# Side-chain changes in a minibinder against mimivirus protein L84

The surface covered by the starting binder combined an exposed strand, an acidic loop and a largely nonpolar patch on the uncharacterized WD repeat-containing protein L84 of Acanthamoeba polyphaga mimivirus. All structures, and every gain, loss or lack of effect, were computed rather than measured.

Target sequence: MLTDRKFVVKTTLDLQDDISSVCCSPCNRYIIIASGNNCQHIYYLCATNLEILFKFKAHDDSIVHLVSTLDGKYIVSSGLDGLIKIWNFKTANLANVLPKRDVRRMKFDVMENMWLDIAESIDISFDEIWQS

Starting 69-residue minibinder: MLTFRYDPETGRFSVRRRDPDGSLFKYASGRIIPLADGRVRIRYYAINPRDRRTLELFEDDYDLADLLQ

Backbone model:
Amino acid sequence: MLTDRKFVVKTTLDLQDDISSVCCSPCNRYIIIASGNNCQHIYYLCATNLEILFKFKAHDDSIVHLVSTLDGKYIVSSGLDGLIKIWNFKTANLANVLPKRDVRRMKFDVMENMWLDIAESIDISFDEIWQS
Amino acid sequence: MLTFRYDPETGRFSVRRRDPDGSLFKYASGRIIPLADGRVRIRYYAINPRDRRTLELFEDDYDLADLLQ
């Protein structure tokens, strides 16, 4: 549907590696993407001109899902290395790591539910994630 | 199949595609920004679906009347 509309492209960022996910930061200053060397890196981009502000290696295999929490404090990434990582948004420091197997016991598509649970849920408690 | 999600508190939206293996790929994310003059600014970022290496920024201002046609 959106791909069928004619929109005017304001700017582009061309990378040498695939981009596997994109999310807007709640503050509207940054765009967060997963790319770089088999999509193992998280990039912070300027929201208005797509300038790469910095990047860091986040996973040992491709990142398949990125979300930001609604309160703007964290970024959550899911990788094919079997890990879910929680990053402090302001510092890019790793705050927590969870094995995917703790979530994969559910019969449903965990990635879709995780996005809904983390990005839109008012019940997401960082203390609950941290302690488990 | 494409799905559209919108959060009215932040004005954020995303577009996701379900790939043949059942996984969801979030190929676009954006924001609808109300302007002081009653128009809206739509700003969104899309991963080019053909090459998957190009991120495209789309941004323009719209009258609501133009969008509601």

The binder's fifth strand and preceding loop paired with the target backbone from Lys10 to Leu15, while binder Tyr45 lay against target Cys24, Ile31, Ala47 and Leu50. In each round, a script altered the current lead, initially this design.

## The paired strands and the nonpolar patch

Round 1 combined L24R, K26M and F58L. Binder Leu24 had no persistent contact, Lys26 hydrogen-bonded to the backbone of target Val22 and Leu66, and Phe58 covered target Phe7, Val8 and Val9. Predicted binding was essentially unchanged, and the starting design stayed. The binder shifted, Arg24 and Met26 lacked stable partners, and Leu58 retained Phe7 and Val9, suggesting that the lysine's bonds were replaceable.

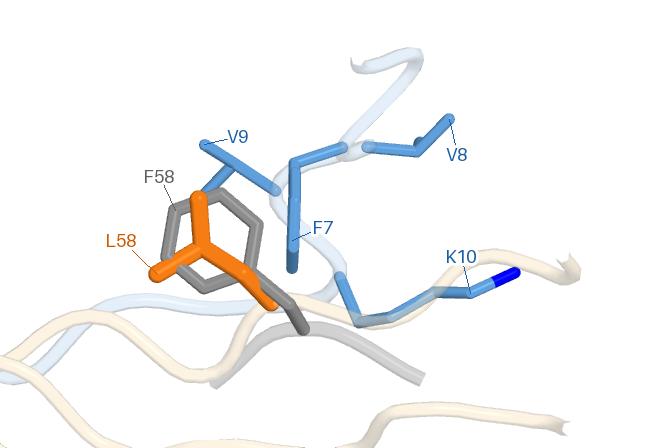
F58L beside target Phe7 to Lys10, with the old side chain gray, the new one orange and target residues blue. Here and below, any dashes link polar atoms that lie close in one sampled model; the description keeps to bonds found in a majority of the models.

Round 2 introduced S29V alone, at a third-strand serine that touched target Val22. The design ranked higher and became the current lead. Val29 reached target Cys23 and Cys24 as well, probably because a branched, strand-favoring hydrocarbon suited this nonpolar stretch better than a small hydroxyl.

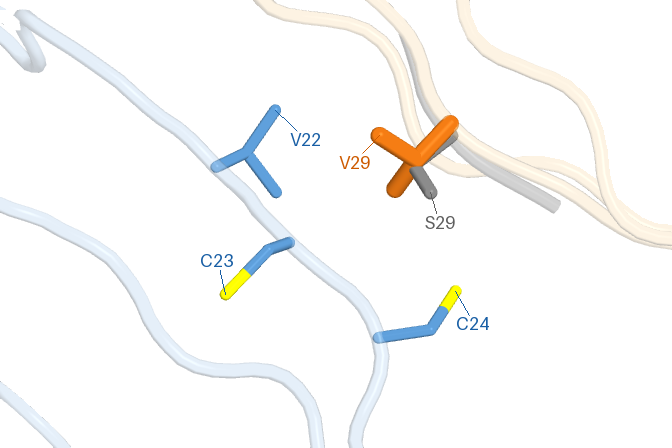
S29V beside target Val22, Cys23 and Cys24.

Round 3 tested R17Y, I42V and F58R; of the old residues, only Phe58 consistently touched the target, at Phe7 to Val9. The predicted effect was neutral, and nothing was kept. Arg58 still rested on Phe7 and Val9, presumably through its aliphatic stem, while Tyr17 and Val42 formed no lasting contacts.

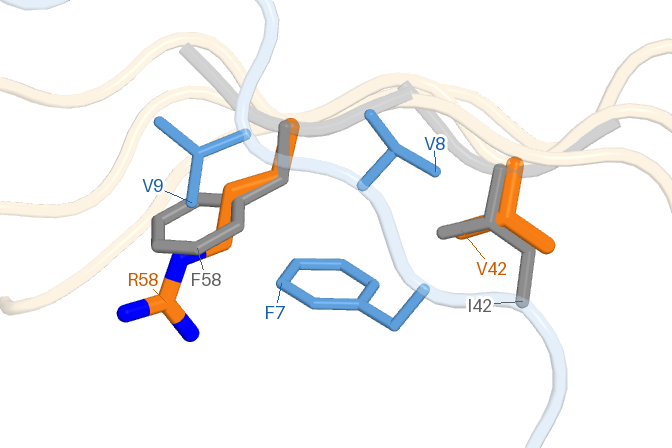
F58R and I42V with target Phe7, Val8 and Val9.

Round 4 joined R17Y and F58R with P49L, at a loop proline lacking a regular target partner. A slight predicted gain made this the current lead. Arg58 packed as in round 3, Tyr17 and Leu49 were unengaged, and binder Ile42 now met target Phe7. Replacing proline may have relaxed the loop, but that change was not isolated.

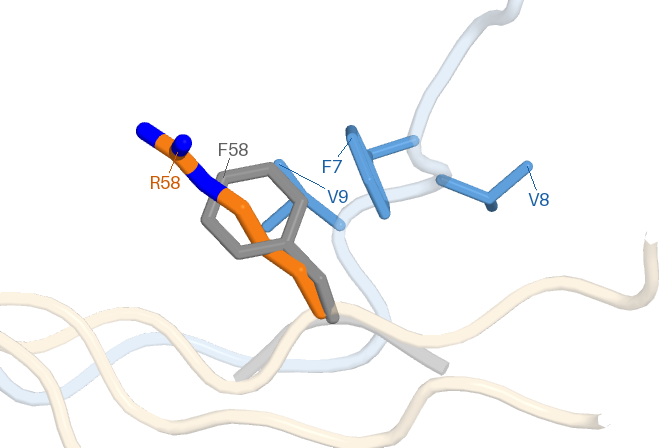
F58R with target Phe7, Val8 and Val9.

Round 5 made I42V, E56H and D60G. Ile42 touched target Phe7, Glu56 lay on target Val9 and Thr12, and Asp60 grazed target Lys6 and Val8. Predicted affinity was slightly higher, and all three were carried forward. His56 hydrogen-bonded to Thr12, Val42 kept Phe7, and Gly60 remained peripheral. The new bond may have reinforced the strand pairing.

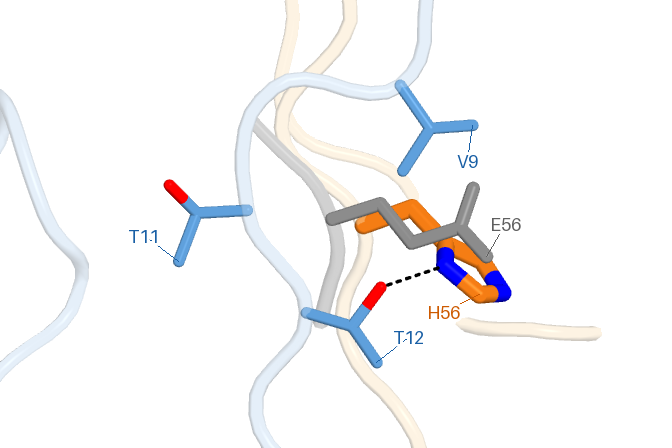
E56H with target Val9, Thr11 and Thr12.

## The face of the binder's sheet

Round 6 comprised V15A, F25L and R41H. Phe25 rested on target Ser20, whereas binder Val15 and Arg41 had no stable target contact. The design ranked far lower and was dropped. None of the new residues engaged the target, the binder moved, and its Arg12 released target Ser25 and Pro26. The contacts did not establish a cause, although alanine may have weakened the binder's own sheet.

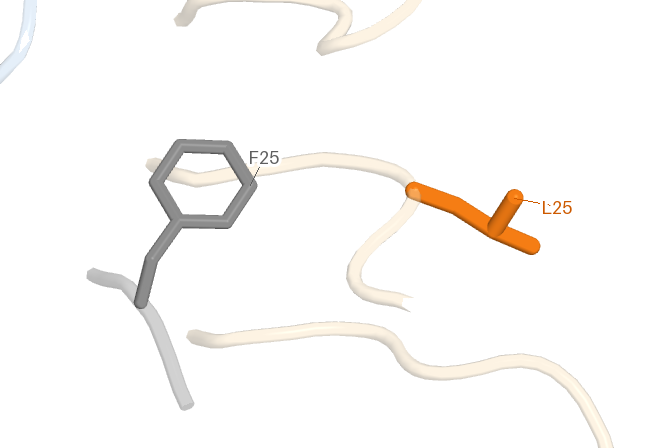
F25L, with the old binder superimposed on the new pose.

Round 7 applied K26F, I47L and L57Q. Lys26 bonded to the backbone of target Val22 and Leu66, Ile47 touched target Ile19, Ser21 and Val22, and Leu57 lay against target Lys10, Thr11 and Leu50. The predicted loss was large, so the current lead stood. In a shifted pose, Phe26 had no partner, Leu47 kept only Ile19, and Gln57 preserved strand pairing but exchanged Leu50 for hydrogen bonds to target Thr11 and Ala47. Polar bonds may have compensated poorly for lost nonpolar packing.

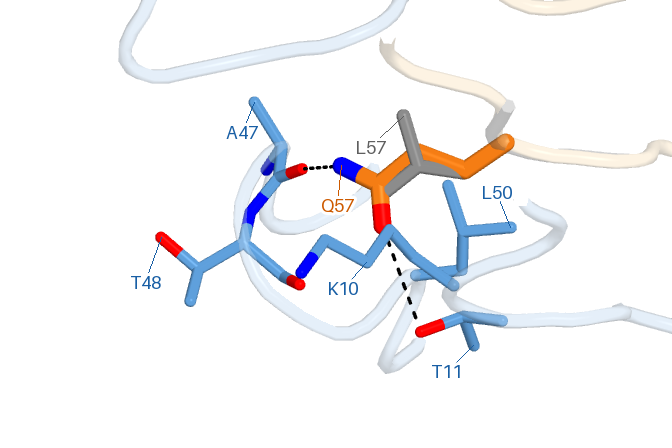
L57Q among target Lys10, Thr11, Ala47, Thr48 and Leu50.

Round 8 brought together G22D, F25L and Y62T. Loop residue Gly22 was unengaged, Phe25 touched target Ser20, and Tyr62 leaned on target Phe7. Predicted binding was slightly improved, and the changes were adopted. Asp22 and Leu25 made no lasting contact and Thr62 only brushed Phe7, but the binder repositioned, bringing its Tyr17 onto target Leu2 and Asp4. The benefit was therefore probably indirect, and F25L alone seemed unlikely to explain round 6.

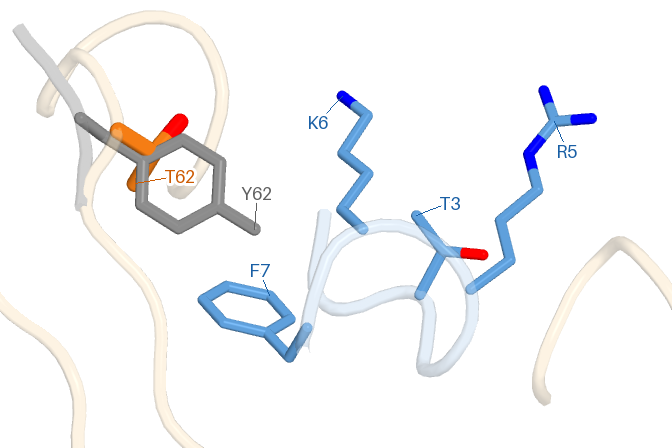
Y62T with target Thr3, Arg5, Lys6 and Phe7.

## The target's amino terminus and adjoining strand

Round 9 examined Y27L, Y44T and T54R. Tyr27 touched target Val22, Tyr44 contacted target Leu2 and Phe7 and bonded to Asp4, and Thr54 bonded to target Asp14. Predicted affinity was much lower, and the variant was discarded. Leu27 kept Val22 and Arg54 formed a salt bridge with Asp14, but Thr44 reached only Phe7, and binder Tyr17 lost Leu2 and Asp4. Releasing the amino terminus probably outweighed the new charge pair.

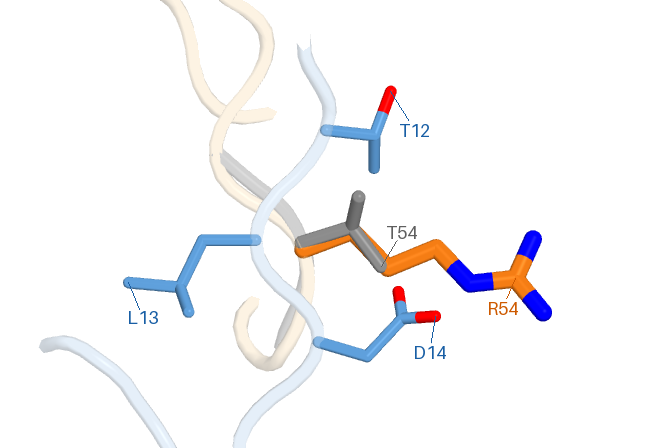
T54R with target Thr12, Leu13 and Asp14.

Round 10 made V42A, Y44F and R58Y around target Phe7, which all three old residues touched. Tyr44 also held target Leu2 and Asp4, while Arg58 by now covered target Val8 and Val9 and formed a salt bridge with Asp4. The design ranked lower and was set aside. Ala42 and Phe44 touched only Phe7, and Tyr58 only Val9. Removing the hydroxyl and positive charge that complemented Asp4 was a plausible cause.

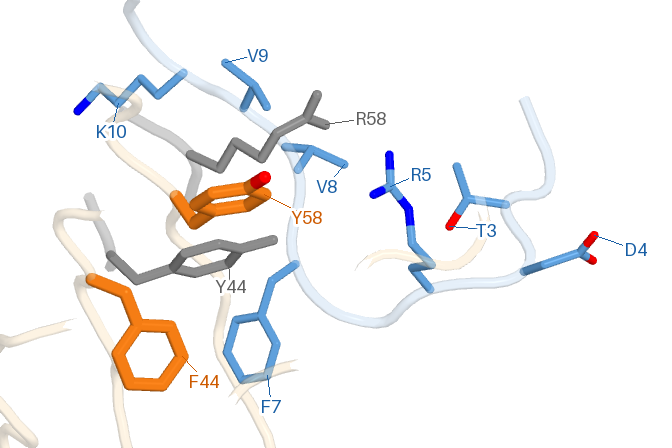
R58Y and Y44F with target residues including Asp4, Phe7 and Val9.

Round 11 replaced three arginines through R31Y, R52F and R58M. Arg31 touched target Asn28, Arg52 engaged target Asp18 and Ile19, and Arg58 spanned target Asp4 and Phe7 to Val9. The predicted effect was negative, leaving the current lead in place. Tyr31 added target Cys24 and Ser25, and Phe52 kept its backbone pairing. Met58 retained the nonpolar contacts but lost Asp4, again suggesting that charge mattered in this pose.

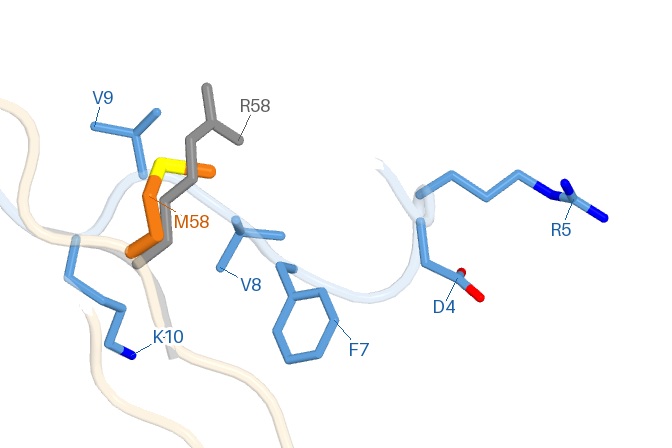
R58M with target residues including Asp4, Phe7, Val8 and Val9.

Round 12 tested L24T alone, at a third-strand leucine without a persistent target contact. Predicted binding was reduced, and leucine was retained. Thr24 was equally unengaged, but binder Tyr17 no longer packed against target Asp4, and binder Asp19 lost its bond to that residue's backbone. No direct contact explained the result; the leucine may have supported the neighboring hairpin.

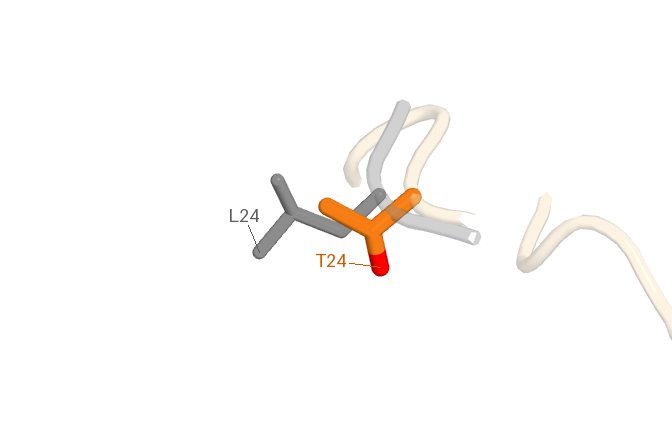
L24T on the binder.

## The loops flanking the nonpolar patch

Round 13 combined V29Q, R53K and L55I. Val29 covered target Val22 to Cys24, Arg53 engaged target Leu15 to Asp18, and Leu55 paired with target Leu13 and touched Leu50. The result was a predicted loss, and none was kept. Gln29 added hydrogen bonds to the target backbone, Lys53 kept the Asp18 salt bridge but lost a bond to target Gln16, and Ile55 gained target Ile19 and Ile33. Burying a polar amide may have been costly, though the changes were not separated.

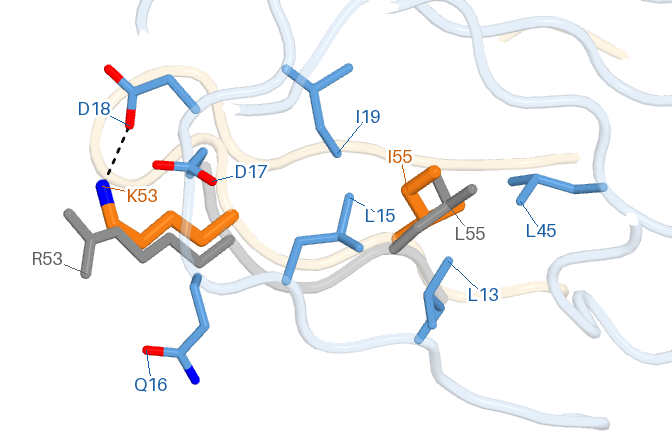
R53K and L55I with target residues including Leu13, Gln16, Asp18 and Ile19.

Round 14 introduced R12Q, T54P and D66E. Arg12 skimmed the target loop around Pro26, Thr54 bonded to target Asp14, and Asp66 made a backbone bond with target Met1. Predicted affinity was about the same, so the current lead remained. Gln12 bonded to target Ser25 and Asn28, Pro54 rested on target Thr12 and Asp14 without bonding, and Glu66 made only glancing contact. These differences may have cancelled.

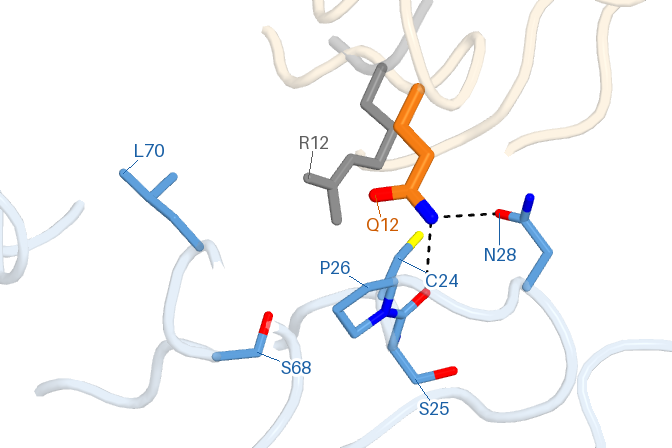
R12Q with target residues including Ser25, Pro26 and Asn28.

## The complete interface

The best design came from round 8 and carried R17Y, G22D, F25L, S29V, I42V, P49L, E56H, F58R, D60G and Y62T. It ranked far higher than the start, and its interface was predicted with moderate confidence.

Final sequence: MLTFRYDPETGRFSVRYRDPDDSLLKYAVGRIIPLADGRVRVRYYAINLRDRRTLHLREGDTDLADLLQ

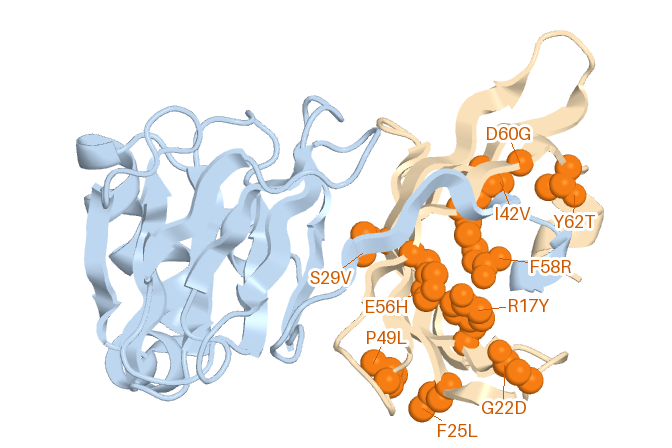
The final complex, with the target pale blue, the binder pale orange and side chains differing from the start as orange spheres.

The predictions favored backbone pairing along binder positions 52 to 59, with binder Tyr45, Ile47, Leu55 and Leu57 covering the adjacent nonpolar surface and Arg53 meeting target Asp18. A compact hydrophobic residue at binder position 29, valine, gave the only gain traced to a single change. The target's amino terminus was best served by binder Tyr17, Tyr44 and Arg58, which combined packing around target Leu2 or Phe7 with hydroxyls or positive charge for Asp4.

The predictions also disfavored threonine in place of binder Leu24, despite its lack of target contact. More tentatively, because the changes came in groups, they argued against glutamine at binder positions 29 and 57, and against side chains at 44 and 58 that left target Asp4 without its polar partners.